Mutating a minibinder against an Asgard group nucleoside 2-deoxyribosyltransferase

Target sequence: MRVDWKTNLEMSEMTLCYLSGPIIHKENRKDNFYQYIVDFLRDEGIDVFAPQFLGPSEPIEIFQRDTQKVRAADFVIAEVSNASHGVGMELMLSIEFGKPLLLFRHAEAQRLSYMVSGASGKALFEYGDLDDITRVLERLNLHNLIIKQCSSCPSDVASTRNNKIHCVQCGADLSE

Starting binder, 66 residues: NNLSLAQQLDYQRDLIEDAQAQIAAIERFGGSPQDARRYPRLKKRLAEFQAEYAEVLAEYRAENGQ

A model of the two together, with the target as the first chain:
Amino acid sequence: MRVDWKTNLEMSEMTLCYLSGPIIHKENRKDNFYQYIVDFLRDEGIDVFAPQFLGPSEPIEIFQRDTQKVRAADFVIAEVSNASHGVGMELMLSIEFGKPLLLFRHAEAQRLSYMVSGASGKALFEYGDLDDITRVLERLNLHNLIIKQCSSCPSDVASTRNNKIHCVQCGADLSE
Amino acid sequence: NNLSLAQQLDYQRDLIEDAQAQIAAIERFGGSPQDARRYPRLKKRLAEFQAEYAEVLAEYRAENGQ
């Protein structure tokens, strides 16, 4: 077991986000969403693994790589407007690994699956345009998201800042 | 929104203070390309939070007879 010190290397490591969203079928992809998230997180000093921008690889290499990246991530952003087996698997891994999970669904999208709707450890947001995504993310300390059930709404994700804890969805003070 | 107006004001104040702190840090120590991209967005973010605070405050005062 490695002792975690505040070393120069450890003090310079960036927060890592895993970006989940359909890859294979072009009609299911939200490429403007993916690009927007990558650009926003880069500007916030957050590293992002976005497999939607990677070239083809062998299926076993994709599975091993993406599983390792979900495990390494500090939080996950997922686009859940369209069904995707890969997204579903990544959501389950995120829940099992205890990763704060921010789900985004386009307001015109079809019904969310019962498994996604019933999952714990998530916060779900609807968006109509990219500015709606900004309004969600700009309120959060993306460097310090945690799993914490909100007492006021269905969210299980909170943001911590200055010794205060706020629900990512409604802003309720969950400090205590 | 399940928060009381007083709770919403407290939340908005925290958002304002954080945005102000990030802006101040850039103004004092900044100079990176990342800071140059973040700064105008932070200024817009602060203005939006201040506007939301003013709206909630007006509603709070109306409900409390002020």
């Amino acid at each position: 077991m490695r002792v975690d010190w505040k070393t120069n290397l450890e003090m310079s490591e960036m927060t890592l986000c895993y970006l989940s969203g359909p890859i294979i079928h072009k009609e299911n992809r939200k490429d403007n969403f993916y690009q927007y998230i990558v650009d926003f997180l880069r500007d916030e000093g957050i590293d992002v693994f976005a497999p939607q921008f990677l070239g083809p690889s062998e299926p076993i290499e994709i599975f091993q790589r993406d599983t390792q990246k979900v495990r390494a991530a500090d939080f996950v952003i997922a686009e859940v407007s369209n069904a995707s087996h890969g997204v579903g698997m990544e959501l389950m891994l995120s829940i099992e690994f205890g990763k704060p999970l921010l789900l985004f669904r386009h307001a015109e999208a079809q019904r969310l699956s019962y498994m996604v709707s019933g999952a714990s450890g998530k916060a779900l947001f609807e968006y109509g345009d990219l500015d709606d995504i900004t309004r969600v993310l700009e309120r959060l300390n993306l460097h310090n998201l945690i799993i914490k059930q909100c007492s006021s709404c269905p969210s299980d994700v909170a943001s911590t800042r200055n010794n205060k804890i706020h629900c990512v969805q409604c802003g309720a003070d969950l400090s205590e | 929104n399940n928060l009381s107006l007083a709770q919403q004001l407290d939340y908005q104040r925290d958002l304002i203070e954080d945005a102000q702190a990030q802006i101040a840090a850039i103004e004092r120590f900044g100079g990176s390309p990342q800071d140059a991209r973040r700064y105008p967005r932070l200024k817009k973010r602060l203005a939006e939070f201040q506007a939301e605070y003013a709206e909630v405050l007006a509603e709070y005062r109306a409900e409390n007879g002020q």

The site on the transferase had two parts. The binder's first helix lay against strand residues Arg161, Lys164 and His166 and the loop around Gly171. Its second helix faced a helical surface carrying Asp43, Glu44, Glu138 and Arg139. All structures and outcomes here were computed, and none was checked by experiment.

The first design was D14E/F49E. Binder Asp14 had a salt bridge to target Lys164 and a hydrogen bond to His166, while binder Phe49 rested on target Glu138 and Arg139. The pair ranked higher and became the current lead. Glu14 kept its bonds and also packed against target His166, and Glu49 formed a salt bridge with target Arg139. Either longer reach or better charge matching could have helped, but their effects were not separated.

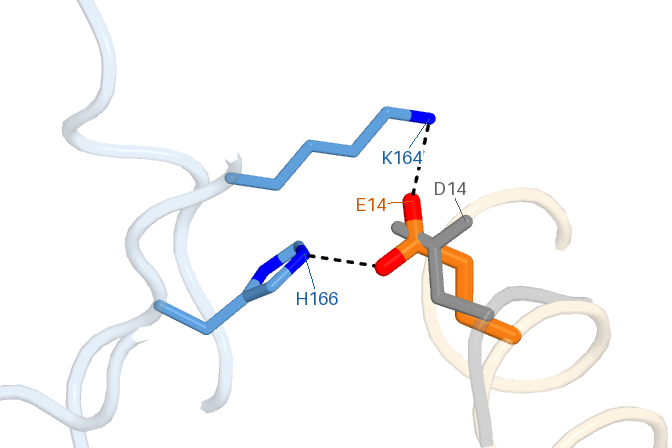
D14E beside target Lys164 and His166, with the old side chain gray, the new one orange and target residues blue. In every panel, a dashed line is a polar contact in that particular model; the text goes by what most predictions agree on, which may be fewer bonds.

Y11S/E48Y replaced the binder tyrosine lying against target His166 and Gly171, along with a glutamate paired with target Arg135. By the model, it was far less likely to bind and was dropped. No reliable bound arrangement emerged. Losing the ring, the charge pair or both may have been responsible.

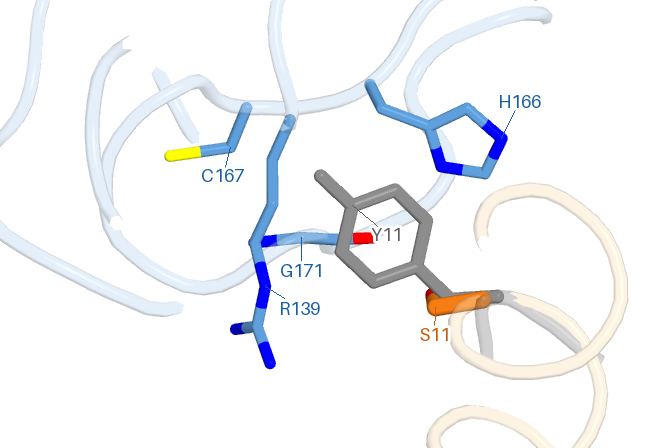
Y11S, overlaid on the earlier pose, near target His166 and Gly171.

Y11D changed only that tyrosine, putting an acid in place of the ring against target His166 and Gly171. It ranked far lower than the current lead and could not be placed with confidence. A short, charged side chain probably could not cover the surface the ring had occupied.

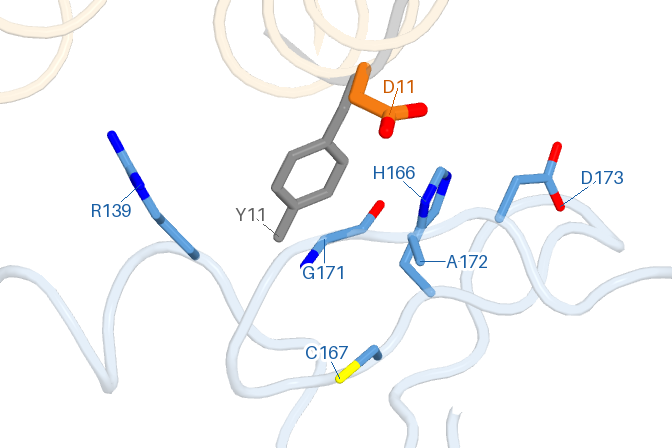
Y11D, overlaid on the earlier pose, near target His166, Gly171 and Asp173.

N2H altered a binder loop residue that hydrogen bonded to the backbone of target Ser152. The predicted effect was neutral, so the current lead stayed. His2 only grazed that serine, suggesting that the bond near the chain's end had contributed little.

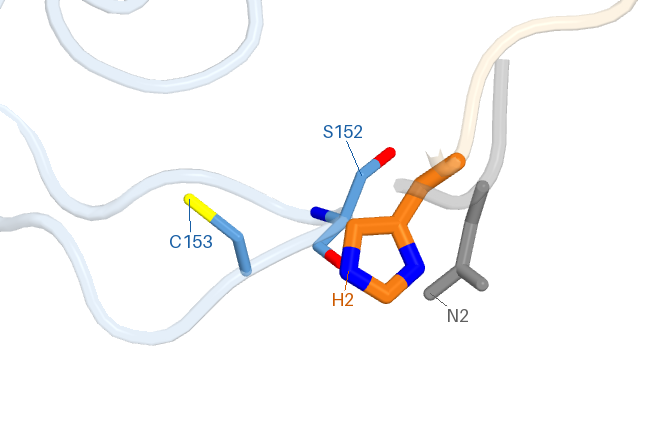
N2H beside target Ser152 and Cys153.

E14Q removed the charge from the binder residue engaging target Lys164 and His166. This design was expected to be a much weaker binder, and its position on the target was uncertain. Glutamine is about the size of glutamate and can still hydrogen bond, so the lost salt bridge was the likely cause.

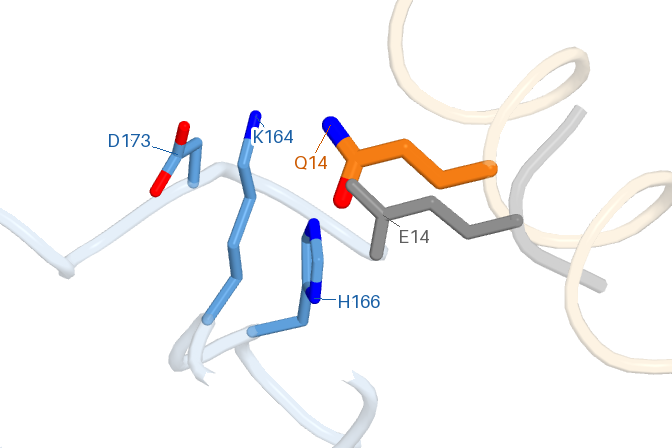
E14Q with target Lys164, His166 and Asp173.

R45H replaced a binder arginine that leaned on target Glu138 and hydrogen bonded to its backbone. The design was predicted to bind more tightly and became the current lead. His45 kept the packing but not the hydrogen bond, so the contacts did not explain the gain.

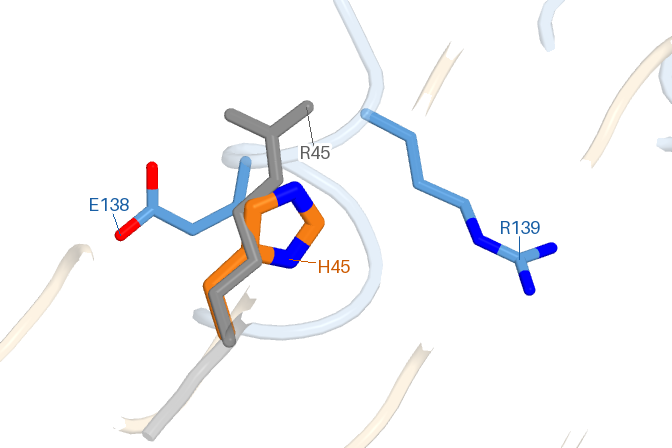
R45H beside target Glu138 and Arg139.

D18E lengthened the binder aspartate that packed and formed a salt bridge with target Arg161. The predicted effect was strongly negative, and Asp18 was retained. With no trustworthy model of the complex, the cause was unclear, since the charge had not changed.

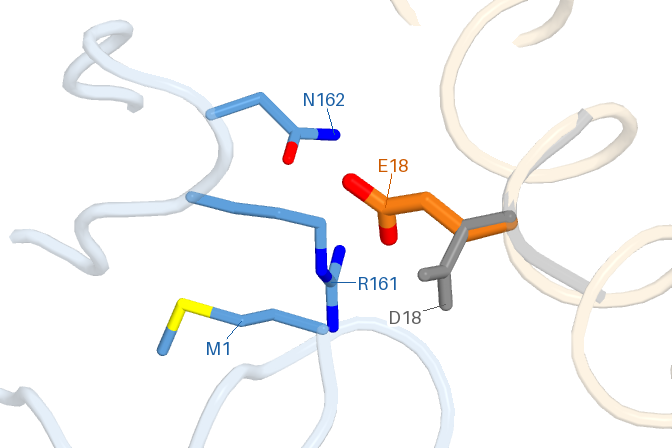
D18E, overlaid on the earlier pose, near target Arg161 and Asn162.

E48R reversed the charge of a binder residue that, in the current lead, simply rested against target Arg135. It ranked higher and was carried forward. Arg48 still packed there, despite the like charge, and made a salt bridge to target Asp131. Reaching that acid plausibly outweighed the repulsion, a reason to look beyond a residue's nearest neighbor when choosing its charge.

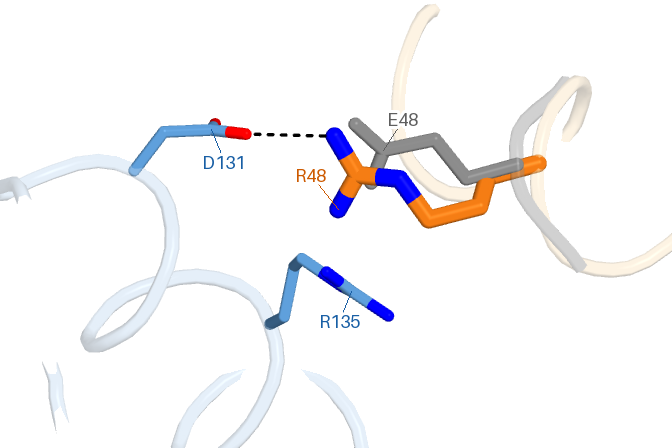
E48R with target Asp131 and Arg135.

Y11N/L15W changed binder Tyr11, which covered target His166 and Gly171, and binder Leu15, which touched target Arg139. It was predicted to bind far more weakly and was discarded. Asn11 hydrogen bonded to the backbone of target Gly171, and Trp15 to that of target Glu138, but packing on target His166 was lost. The new bonds apparently could not replace the tyrosine ring. That fit the other losses at position 11, although the bulky tryptophan may have contributed.

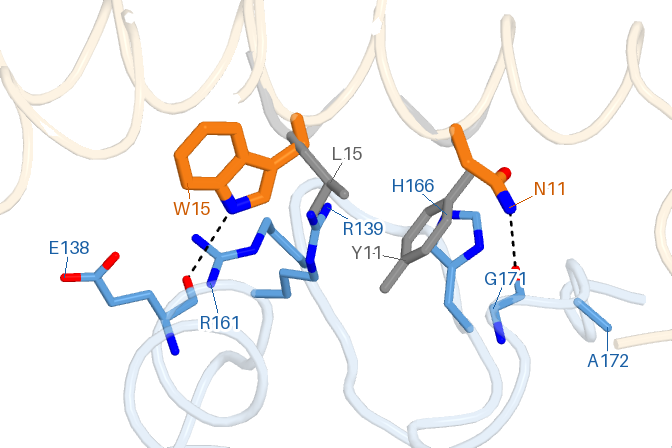
Y11N/L15W among target Glu138, Arg139, His166 and Gly171.

D18E came up again, now in the binder carrying Arg48, where Asp18 still paired with target Arg161. It ranked about level with the current lead and was not kept. Glu18 preserved the salt bridge and packing. The contacts did not explain the contrast with its earlier result, but the longer acid was evidently tolerable in this background.

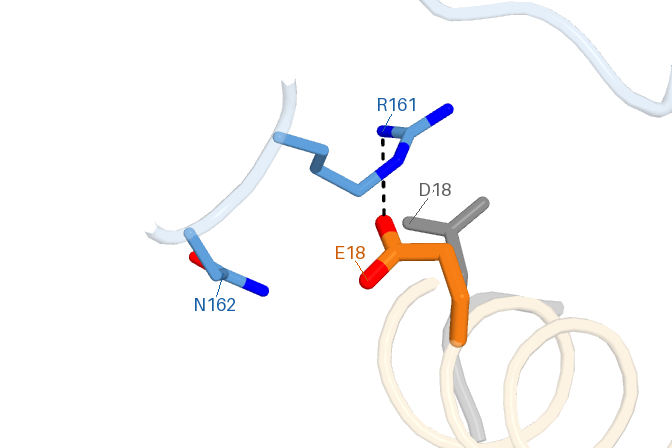
D18E beside target Arg161 and Asn162.

D18E/Q34R combined that mutation opposite target Arg161 with a change to binder Gln34, which touched target Asp43 and hydrogen bonded to its backbone. Predicted binding was essentially unchanged, and neither mutation was adopted. Both new side chains reproduced the old contacts, with Arg34 gaining no salt bridge.

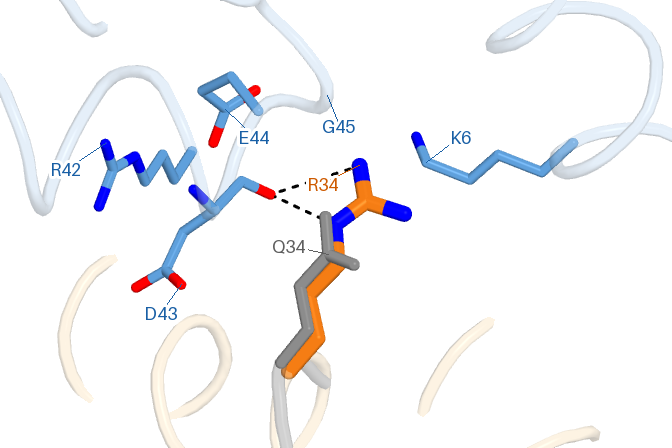
Q34R from the double mutant, near target Arg42, Asp43 and Glu44.

Q34R alone then replaced the same glutamine against target Asp43. It was about as likely to bind, by the model, so Gln34 stayed. Arg34 again kept the packing and backbone bond. Either side chain can donate a hydrogen bond, which may be why the charge added nothing.

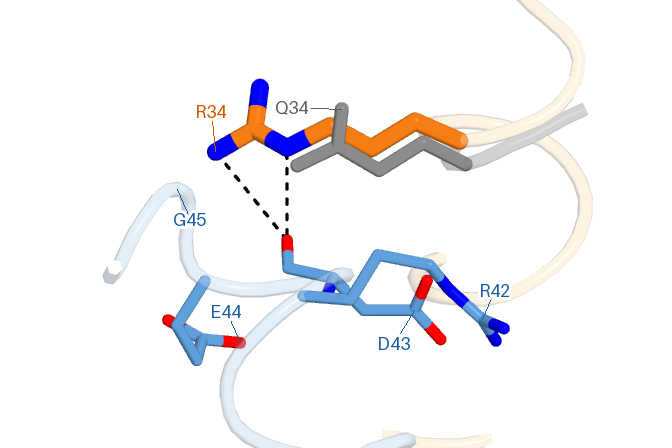
Q34R with target Arg42, Asp43, Glu44 and Gly45.

E49Y put an aromatic ring where binder Glu49 had paired with target Arg139. It ranked far lower and was dropped. Tyr49 only brushed target Glu138 and Arg139, and binder Arg41 and His45 lost contacts nearby. The salt bridge probably helped seat this helix, consistent with the earlier gain when Phe49 was replaced as part of a pair.

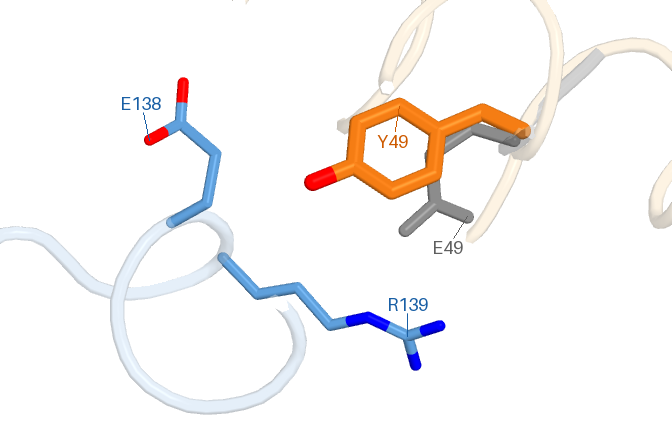
E49Y beside target Glu138 and Arg139.

P33A/Q34R changed binder Pro33, which had no consistent target contact, and the glutamine touching target Asp43. The predicted effect was negligible, leaving the current lead in place. Ala33 likewise found no lasting partner and Arg34 made the familiar contacts, so the target presumably met much the same surface.

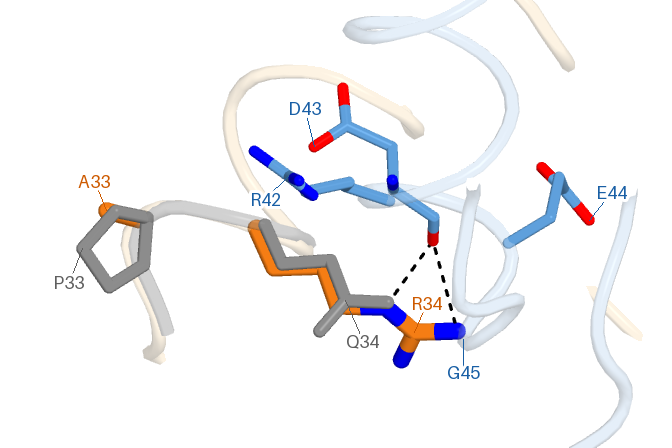
P33A/Q34R near target Arg42, Asp43 and Glu44.

Q12E added a charge to a binder residue that only skimmed target Arg139. It ranked about the same and was not retained. Glu12 formed a salt bridge with that arginine while binder Glu52 lost its own, suggesting that the target had merely swapped partners.

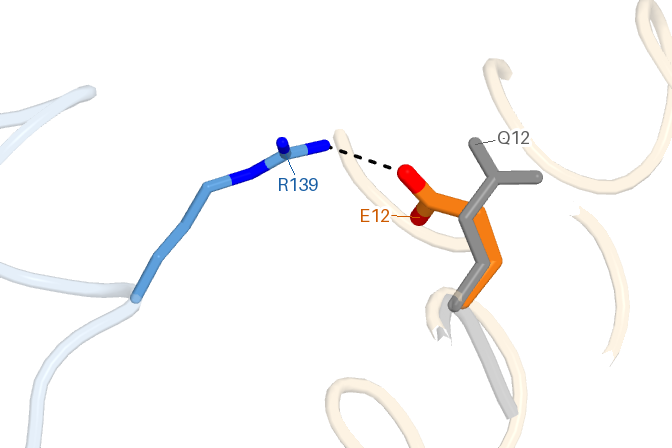
Q12E beside target Arg139.

The best design overall was D14E/R45H/E48R/F49E. It ranked far higher than the starting binder and had a confidently predicted interface.

Final sequence: NNLSLAQQLDYQRELIEDAQAQIAAIERFGGSPQDARRYPRLKKHLAREQAEYAEVLAEYRAENGQ

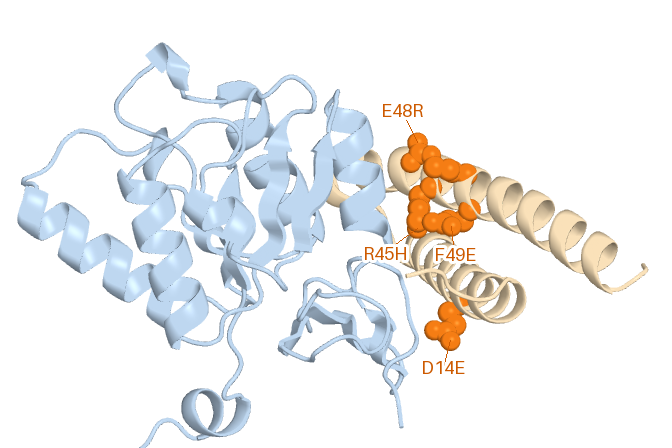
The final complex, with the target pale blue, the binder pale orange and side chains that differ from the start as orange spheres.

On the binder's first helix, the predictions favored a tyrosine at position 11 against target His166 and Gly171, and an acid at 14 for target Lys164, with glutamate in the best design. Aspartate at 18 was the safer partner for target Arg161. On the second helix, they favored histidine at 45 against target Glu138, arginine at 48 reaching target Asp131, and glutamate at 49 for target Arg139. Binder Arg37, Arg38, Arg41 and Lys44 also paired with target acids, though they were never mutated.

The changes to avoid, by these predictions, were small polar residues at binder position 11, loss of charge at 14 and tyrosine in place of the acid at 49. The mutations tried at 2, 12, 33 and 34 offered no advantage, even where one added a salt bridge to an already paired target residue.